The target is the cholera toxin secretion protein EpsL, from Enterobacterales.

Target sequence: MPNRKPREQARLILRLPSDETQPVLWYFASAEGHQQGSLAMGESDDQLVSLLARYPAWVLVPASELVFHRVTLPRRARRQRLQVLPFMLEEQLATDVERLHFAILQQSGDVCDVAVVDKSLMHQWIARCERLGVQVQAMLPDVLALPLAADGWSAVSLNDQWLFRREKHAGMIVESSWLSEFFGRVGTAGN

Starting binder sequence: DFLTELVKNRPNMLLLTFSKDGRITVVKHKNASIEDVKKRVEKMIGKKYRAEKLEDAIYLLIPV

All structures and binding changes here come from a prediction model and its score, not from experiments.

## Step 1

What happens when the binder takes glutamate 5 to methionine and methionine 13 to serine? Predicted affinity decreases. In the first helix, Met5 keeps glutamate's contact with the target's His34 and adds Tyr27, which binder Leu6 loses. In the following loop, Ser13 trades packing against target Val156 for a hydrogen bond to the Ser157 backbone. The lost nonpolar contacts may outweigh the gains, and both mutations are dropped.

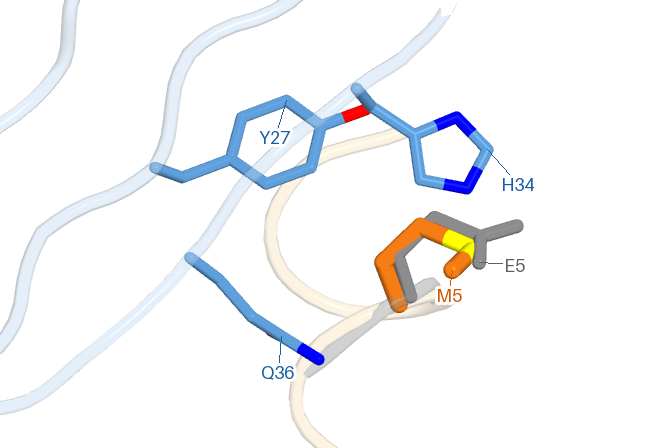
Glutamate 5 to methionine near target Tyr27, His34 and Gln36, with the old binder overlaid on the new pose (old side chain gray, new orange, target blue). These views use one predicted model apiece and draw its polar contacts as dashes; the text counts only contacts that most of the models share.

## Step 2

How does isoleucine 45 to aspartate fare? It is inferior by the score. This second-helix position still touches the target's Phe183, but now sets a charge against an aromatic ring, probably a poor match. Neighboring Met44 also loses target Leu179.

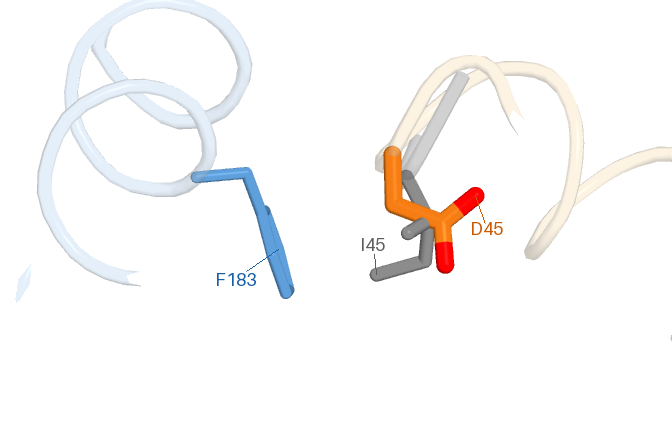
Isoleucine 45 to aspartate beside target Phe183.

## Step 3

What about arginine 10 to tyrosine with phenylalanine 18 to proline? Predicted affinity decreases sharply, and the model cannot place the binder reliably. Loop residue Arg10 had hydrogen-bonded to the target's Gln36, while Phe18, in the first strand, paired its backbone with target Trp153. Proline lacks an amide hydrogen and could disrupt that pairing, though neither mutation is isolated.

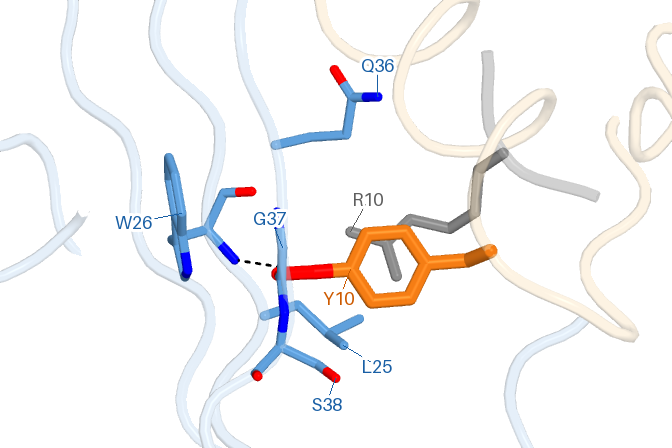
Arginine 10 to tyrosine near target Leu25, Gln36 and Ser38.

## Step 4

What does methionine 44 to valine do? Predicted affinity decreases. From the second helix, methionine touches the target's Trp162, Leu179 and Phe183. Valine loses Trp162, suggesting that it is too short to span this hydrophobic patch.

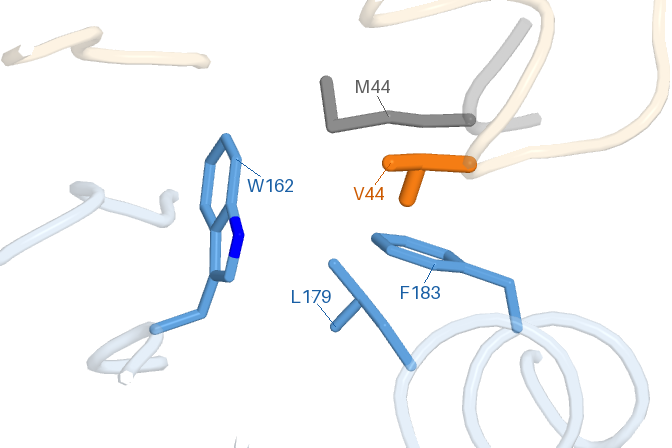
Methionine 44 to valine with target Trp162, Leu179 and Phe183.

## Step 5

How does the first strand respond to leucine 16 to asparagine and phenylalanine 18 to valine? The variant is far inferior by the score, with no dependable binding mode. Leu16 had paired with the target's Ala155 backbone and rested against Trp162, while Phe18 covered Trp153 and Phe183. Polar asparagine plausibly suits this aromatic surface poorly, but valine may contribute too.

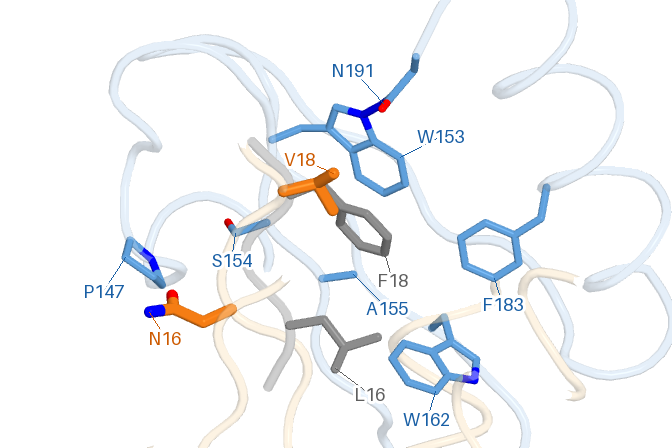
Leucine 16 to asparagine and phenylalanine 18 to valine, overlaid on the earlier pose near target Trp153, Ala155 and Trp162.

## Step 6

What follows from leucine 14 to phenylalanine with arginine 40 to glutamine? Predicted affinity decreases steeply, leaving the placement uncertain. Strand residue Leu14 had backbone hydrogen bonds to the target's Ser157 and lay against Trp162. Arg40, in the second helix, only grazed those residues, so a poorly fitting ring at 14 is the likelier cause.

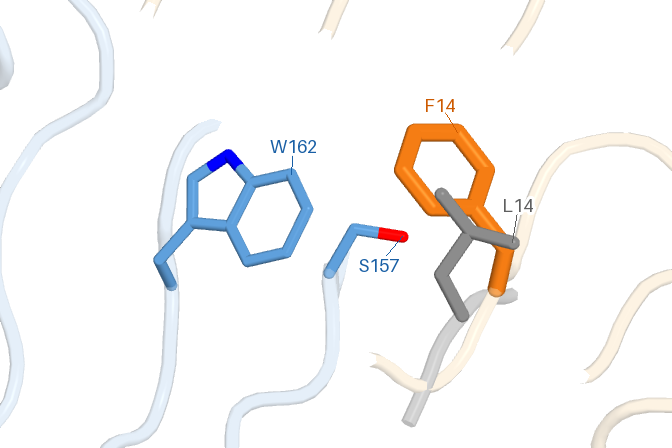
Leucine 14 to phenylalanine beside target Ser157 and Trp162.

## Step 7

Does glutamate 5 to asparagine make a difference? Predicted affinity is essentially unchanged. Glutamate leans on the target's His34, whereas the shorter asparagine only brushes His34 and Tyr27. This contact seems to matter little, and the starting design remains the current lead.

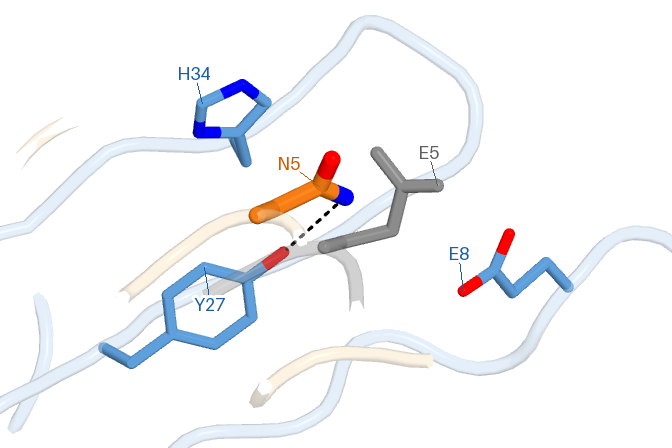
Glutamate 5 to asparagine near target Tyr27 and His34.

## Step 8

And leucine 3 to glycine? The design is far inferior by the score, and its position on the target is unresolved. Glycine has no side chain to replace leucine's contact with the target's Leu146, and its flexibility may also loosen the first helix.

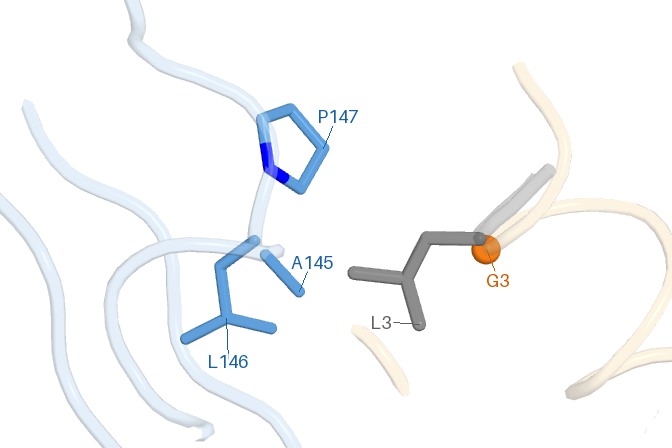
Leucine 3 to glycine beside target Ala145, Leu146 and Pro147.

## Step 9

What comes of phenylalanine 2 to methionine, valine 7 to arginine and asparagine 9 to glutamate? Predicted affinity decreases greatly, and no trustworthy complex emerges. Along the first helix, Phe2 had touched the target's Ile13 and Ala145, Val7 had skimmed Val156, and the Asn9 backbone had hydrogen-bonded to Gln36. The new charges may unsettle this helix, but the effects cannot be separated.

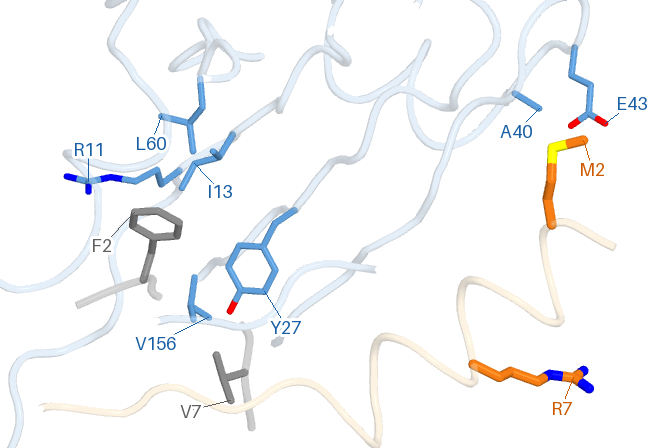
Phenylalanine 2 to methionine and valine 7 to arginine, overlaid on the earlier pose near target Ile13, Tyr27 and Val156.

## Step 10

What comes of phenylalanine 2 to isoleucine, leucine 3 to isoleucine and phenylalanine 18 to glycine? Predicted affinity increases, making this the current lead. Ile2 keeps the target's Ile13 and exchanges Ala145 for Arg11 and Tyr27, while Ile3 shifts from Leu146 to Ala145. Gly18 gives up the ring's contacts but retains backbone pairing with target Trp153.

Binder Leu16 and Ile24 now reach Trp153, and Lys20 gains a backbone hydrogen bond to target Asp151. Removing the ring may let the strand settle closer, though no mutation can be credited alone.

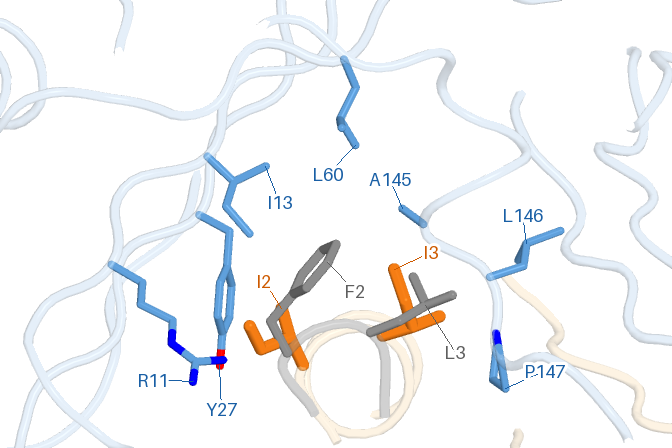
Phenylalanine 2 and leucine 3, each to isoleucine, near target Ile13, Tyr27, Ala145 and Leu146.

## Step 11

How does leucine 14 to serine compare? It is far inferior by the score, and the model finds no convincing placement. Serine could in principle keep the backbone bonds to the target's Ser157, so leucine's hydrophobic fit against Trp162 appears important.

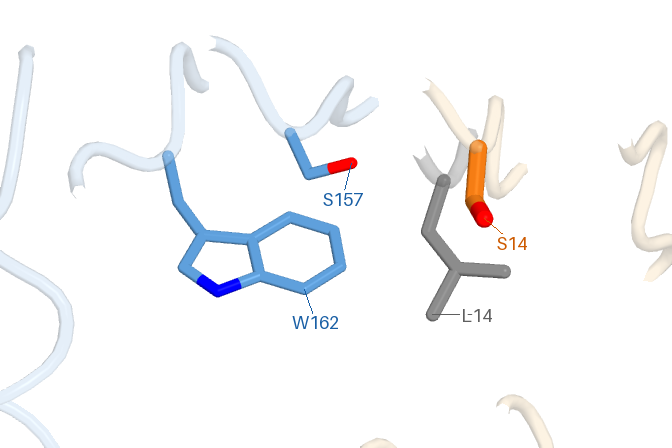
Leucine 14 to serine beside target Ser157 and Trp162.

## Step 12

What about isoleucine 2 to phenylalanine with glycine 18 to arginine? The pair is superior by the score and enters the current lead. The restored Phe2 keeps the target's Ile13 and Tyr27, trading Arg11 for Ala145. Arg18 preserves backbone pairing with target Trp153 and adds side-chain contact, and binder Ile45 reaches that ring as Ile24 leaves it. Arginine's long, flat-tipped side chain can lie well against tryptophan, but either mutation could explain the gain.

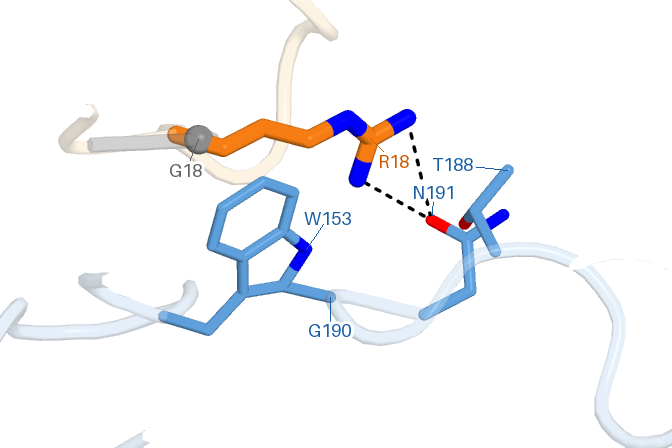
Glycine 18 to arginine near target Trp153.

## Step 13

Where do arginine 10 to glutamine, arginine 18 to phenylalanine and methionine 44 to leucine take the design? Predicted affinity decreases sharply. Gln10 rests against the target's Gln36, which arginine was only brushing, and Leu44 keeps methionine's partners. Phe18 adds target Phe183 and Val186, but binder Leu16 loses Trp153 and Lys20 loses its backbone bond to Asp151. This reverses gains from step 10, hinting that a ring at 18 hinders the strand's seating.

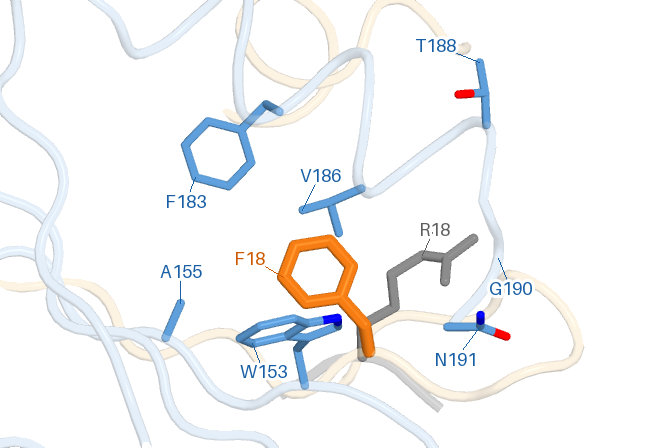
Arginine 18 to phenylalanine near target Trp153, Phe183 and Val186.

## Step 14

How do phenylalanine 2 to tyrosine and arginine 10 to glutamine fare? Together they are inferior by the score. Tyr2 keeps the target's Ile13 and Tyr27, but hydrogen-bonds to the Ala145 backbone in place of packing there. Gln10 merely skims Gln36, and binder Leu15 loses target Pro147. A hydroxyl may be awkward in this largely nonpolar site, although glutamine could be responsible.

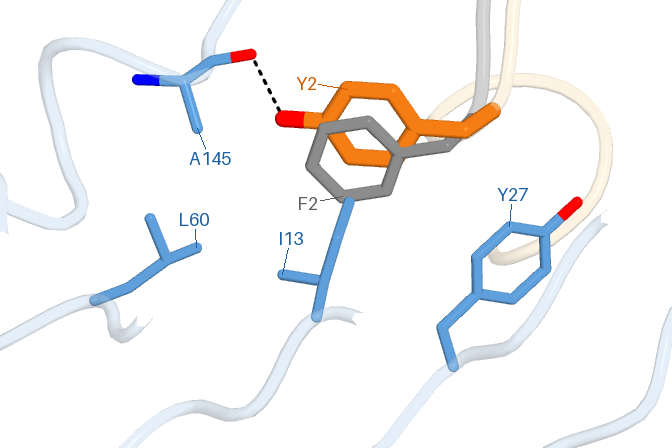
Phenylalanine 2 to tyrosine among target Ile13, Tyr27, Leu60 and Ala145.

## Step 15

What happens with arginine 10 to leucine, methionine 13 to phenylalanine and methionine 44 to arginine? Predicted affinity decreases heavily, with no reliable pose. Arg10 had been lightly touching the target around Gln36, and Met13 had rested on Val156. Arg44 would bring a charge to the hydrophobic patch of target Trp162, Leu179 and Phe183, making it a plausible but unproven cause.

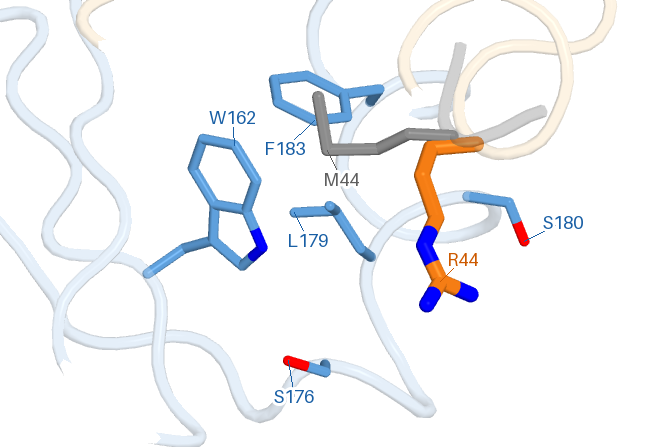
Methionine 44 to arginine near target Trp162, Leu179 and Phe183.

## Step 16

What is the effect of leucine 15 to methionine and leucine 16 to alanine? The variant is far inferior by the score. In the strand, Met15 keeps the target's Pro147 and Val156 and adds Leu146. Ala16 holds on to Trp153 and the Ala155 backbone but no longer reaches Trp162. As in step 5, losing leucine at 16 may leave that tryptophan poorly covered.

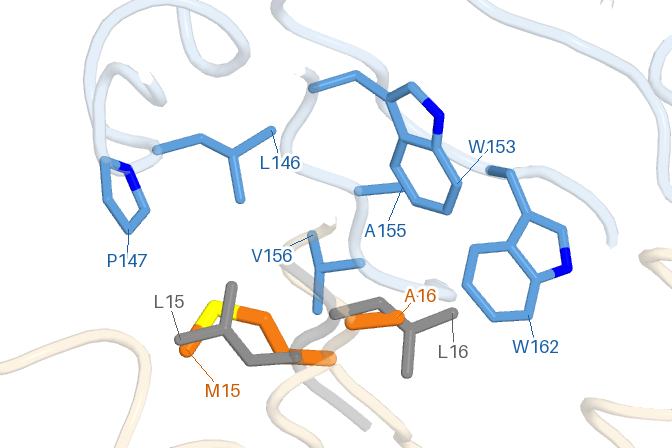
Leucine 15 to methionine and leucine 16 to alanine near target Pro147, Trp153, Val156 and Trp162.

## Step 17

What does asparagine 9 to leucine do? Predicted affinity increases, and the mutation joins the current lead. At the end of the first helix, asparagine had only grazed the target's His34 and Gln36, whereas leucine sits against the His34 ring. Binder Arg10 also settles against target Gln36 and hydrogen-bonds to it. Leucine probably supplies useful nonpolar surface and may steady the helix.

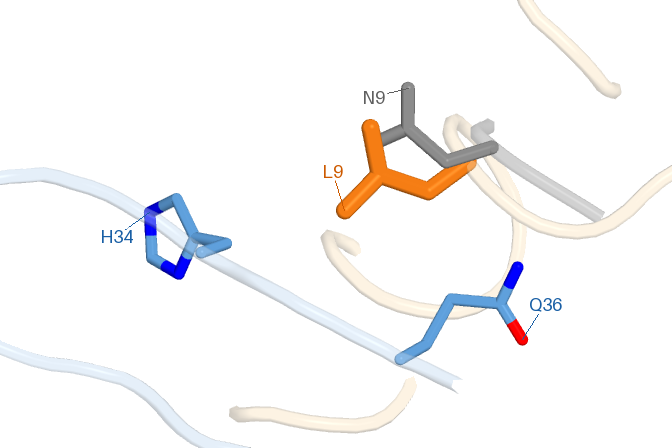
Asparagine 9 to leucine beside target His34 and Gln36.

## Step 18

How do arginine 10 to lysine, leucine 14 to phenylalanine and lysine 20 to glutamate compare? Predicted affinity decreases markedly. Lys10 keeps the target's Gln36 but loses Leu25 and the hydrogen bond to Ser38. Phe14 retains its backbone bonds to Ser157 yet loses Trp162. Loop residue Glu20 stays paired with target Asp151 but brings like charges together. Any of these could hurt, and none is kept.

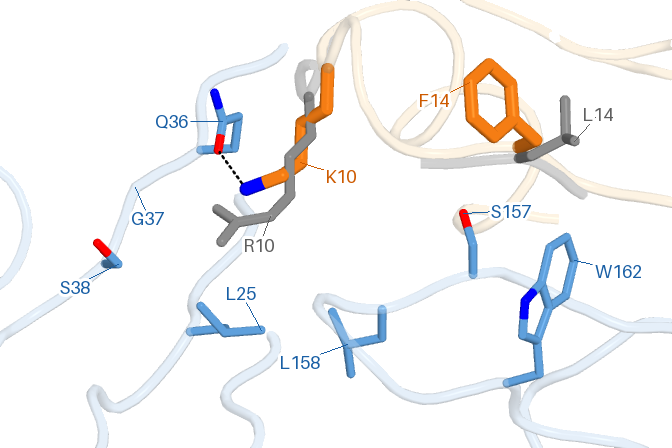
Arginine 10 to lysine and leucine 14 to phenylalanine near target Gln36, Ser38, Ser157 and Trp162.

## What the predictions favor

The best design is that of step 17, far superior to the start by the score and with a confidently modelled interface. It carries leucine 3 to isoleucine, asparagine 9 to leucine and phenylalanine 18 to arginine.

Final binder sequence: DFITELVKLRPNMLLLTRSKDGRITVVKHKNASIEDVKKRVEKMIGKKYRAEKLEDAIYLLIPV

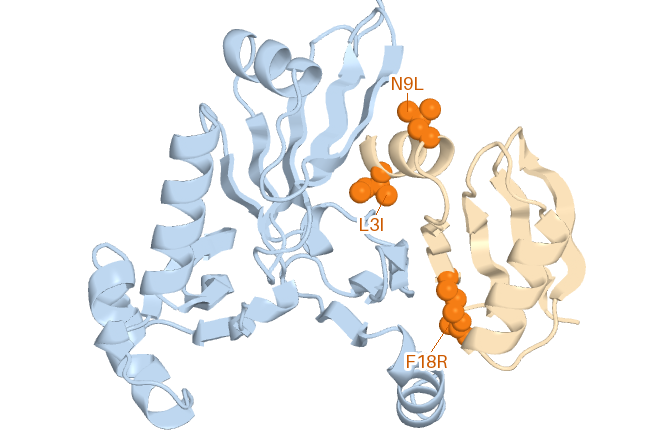
The final complex, with the target pale blue, the binder pale orange and side chains that differ from the start as orange spheres.

The predictions favor a binder strand whose residues 14, 16 and 18 pair with the backbone of target Ser157, Ala155 and Trp153, extended by Lys20 against Asp151. Leucines at 14 and 16 cover target Trp162, Leu15 meets Pro147 and Val156, and Arg18 lies against Trp153. On the second helix, long, nonpolar Met44 and hydrophobic Ile45 cover the patch around target Phe183.

On the first helix, the favored choices are Phe2 against target Ile13, Tyr27 and Ala145, an aliphatic residue at 3, and Leu9 against His34. Arg10 adds hydrogen bonds to target Gln36 and Ser38, while position 5 tolerates asparagine.

Single mutations argue against glycine at 3, serine at 14, valine at 44 and aspartate at 45. Combined mutations suggest, less firmly, avoiding phenylalanine at 14, small or polar residues at 16, proline or phenylalanine at 18, an acid at 20 and arginine at 44.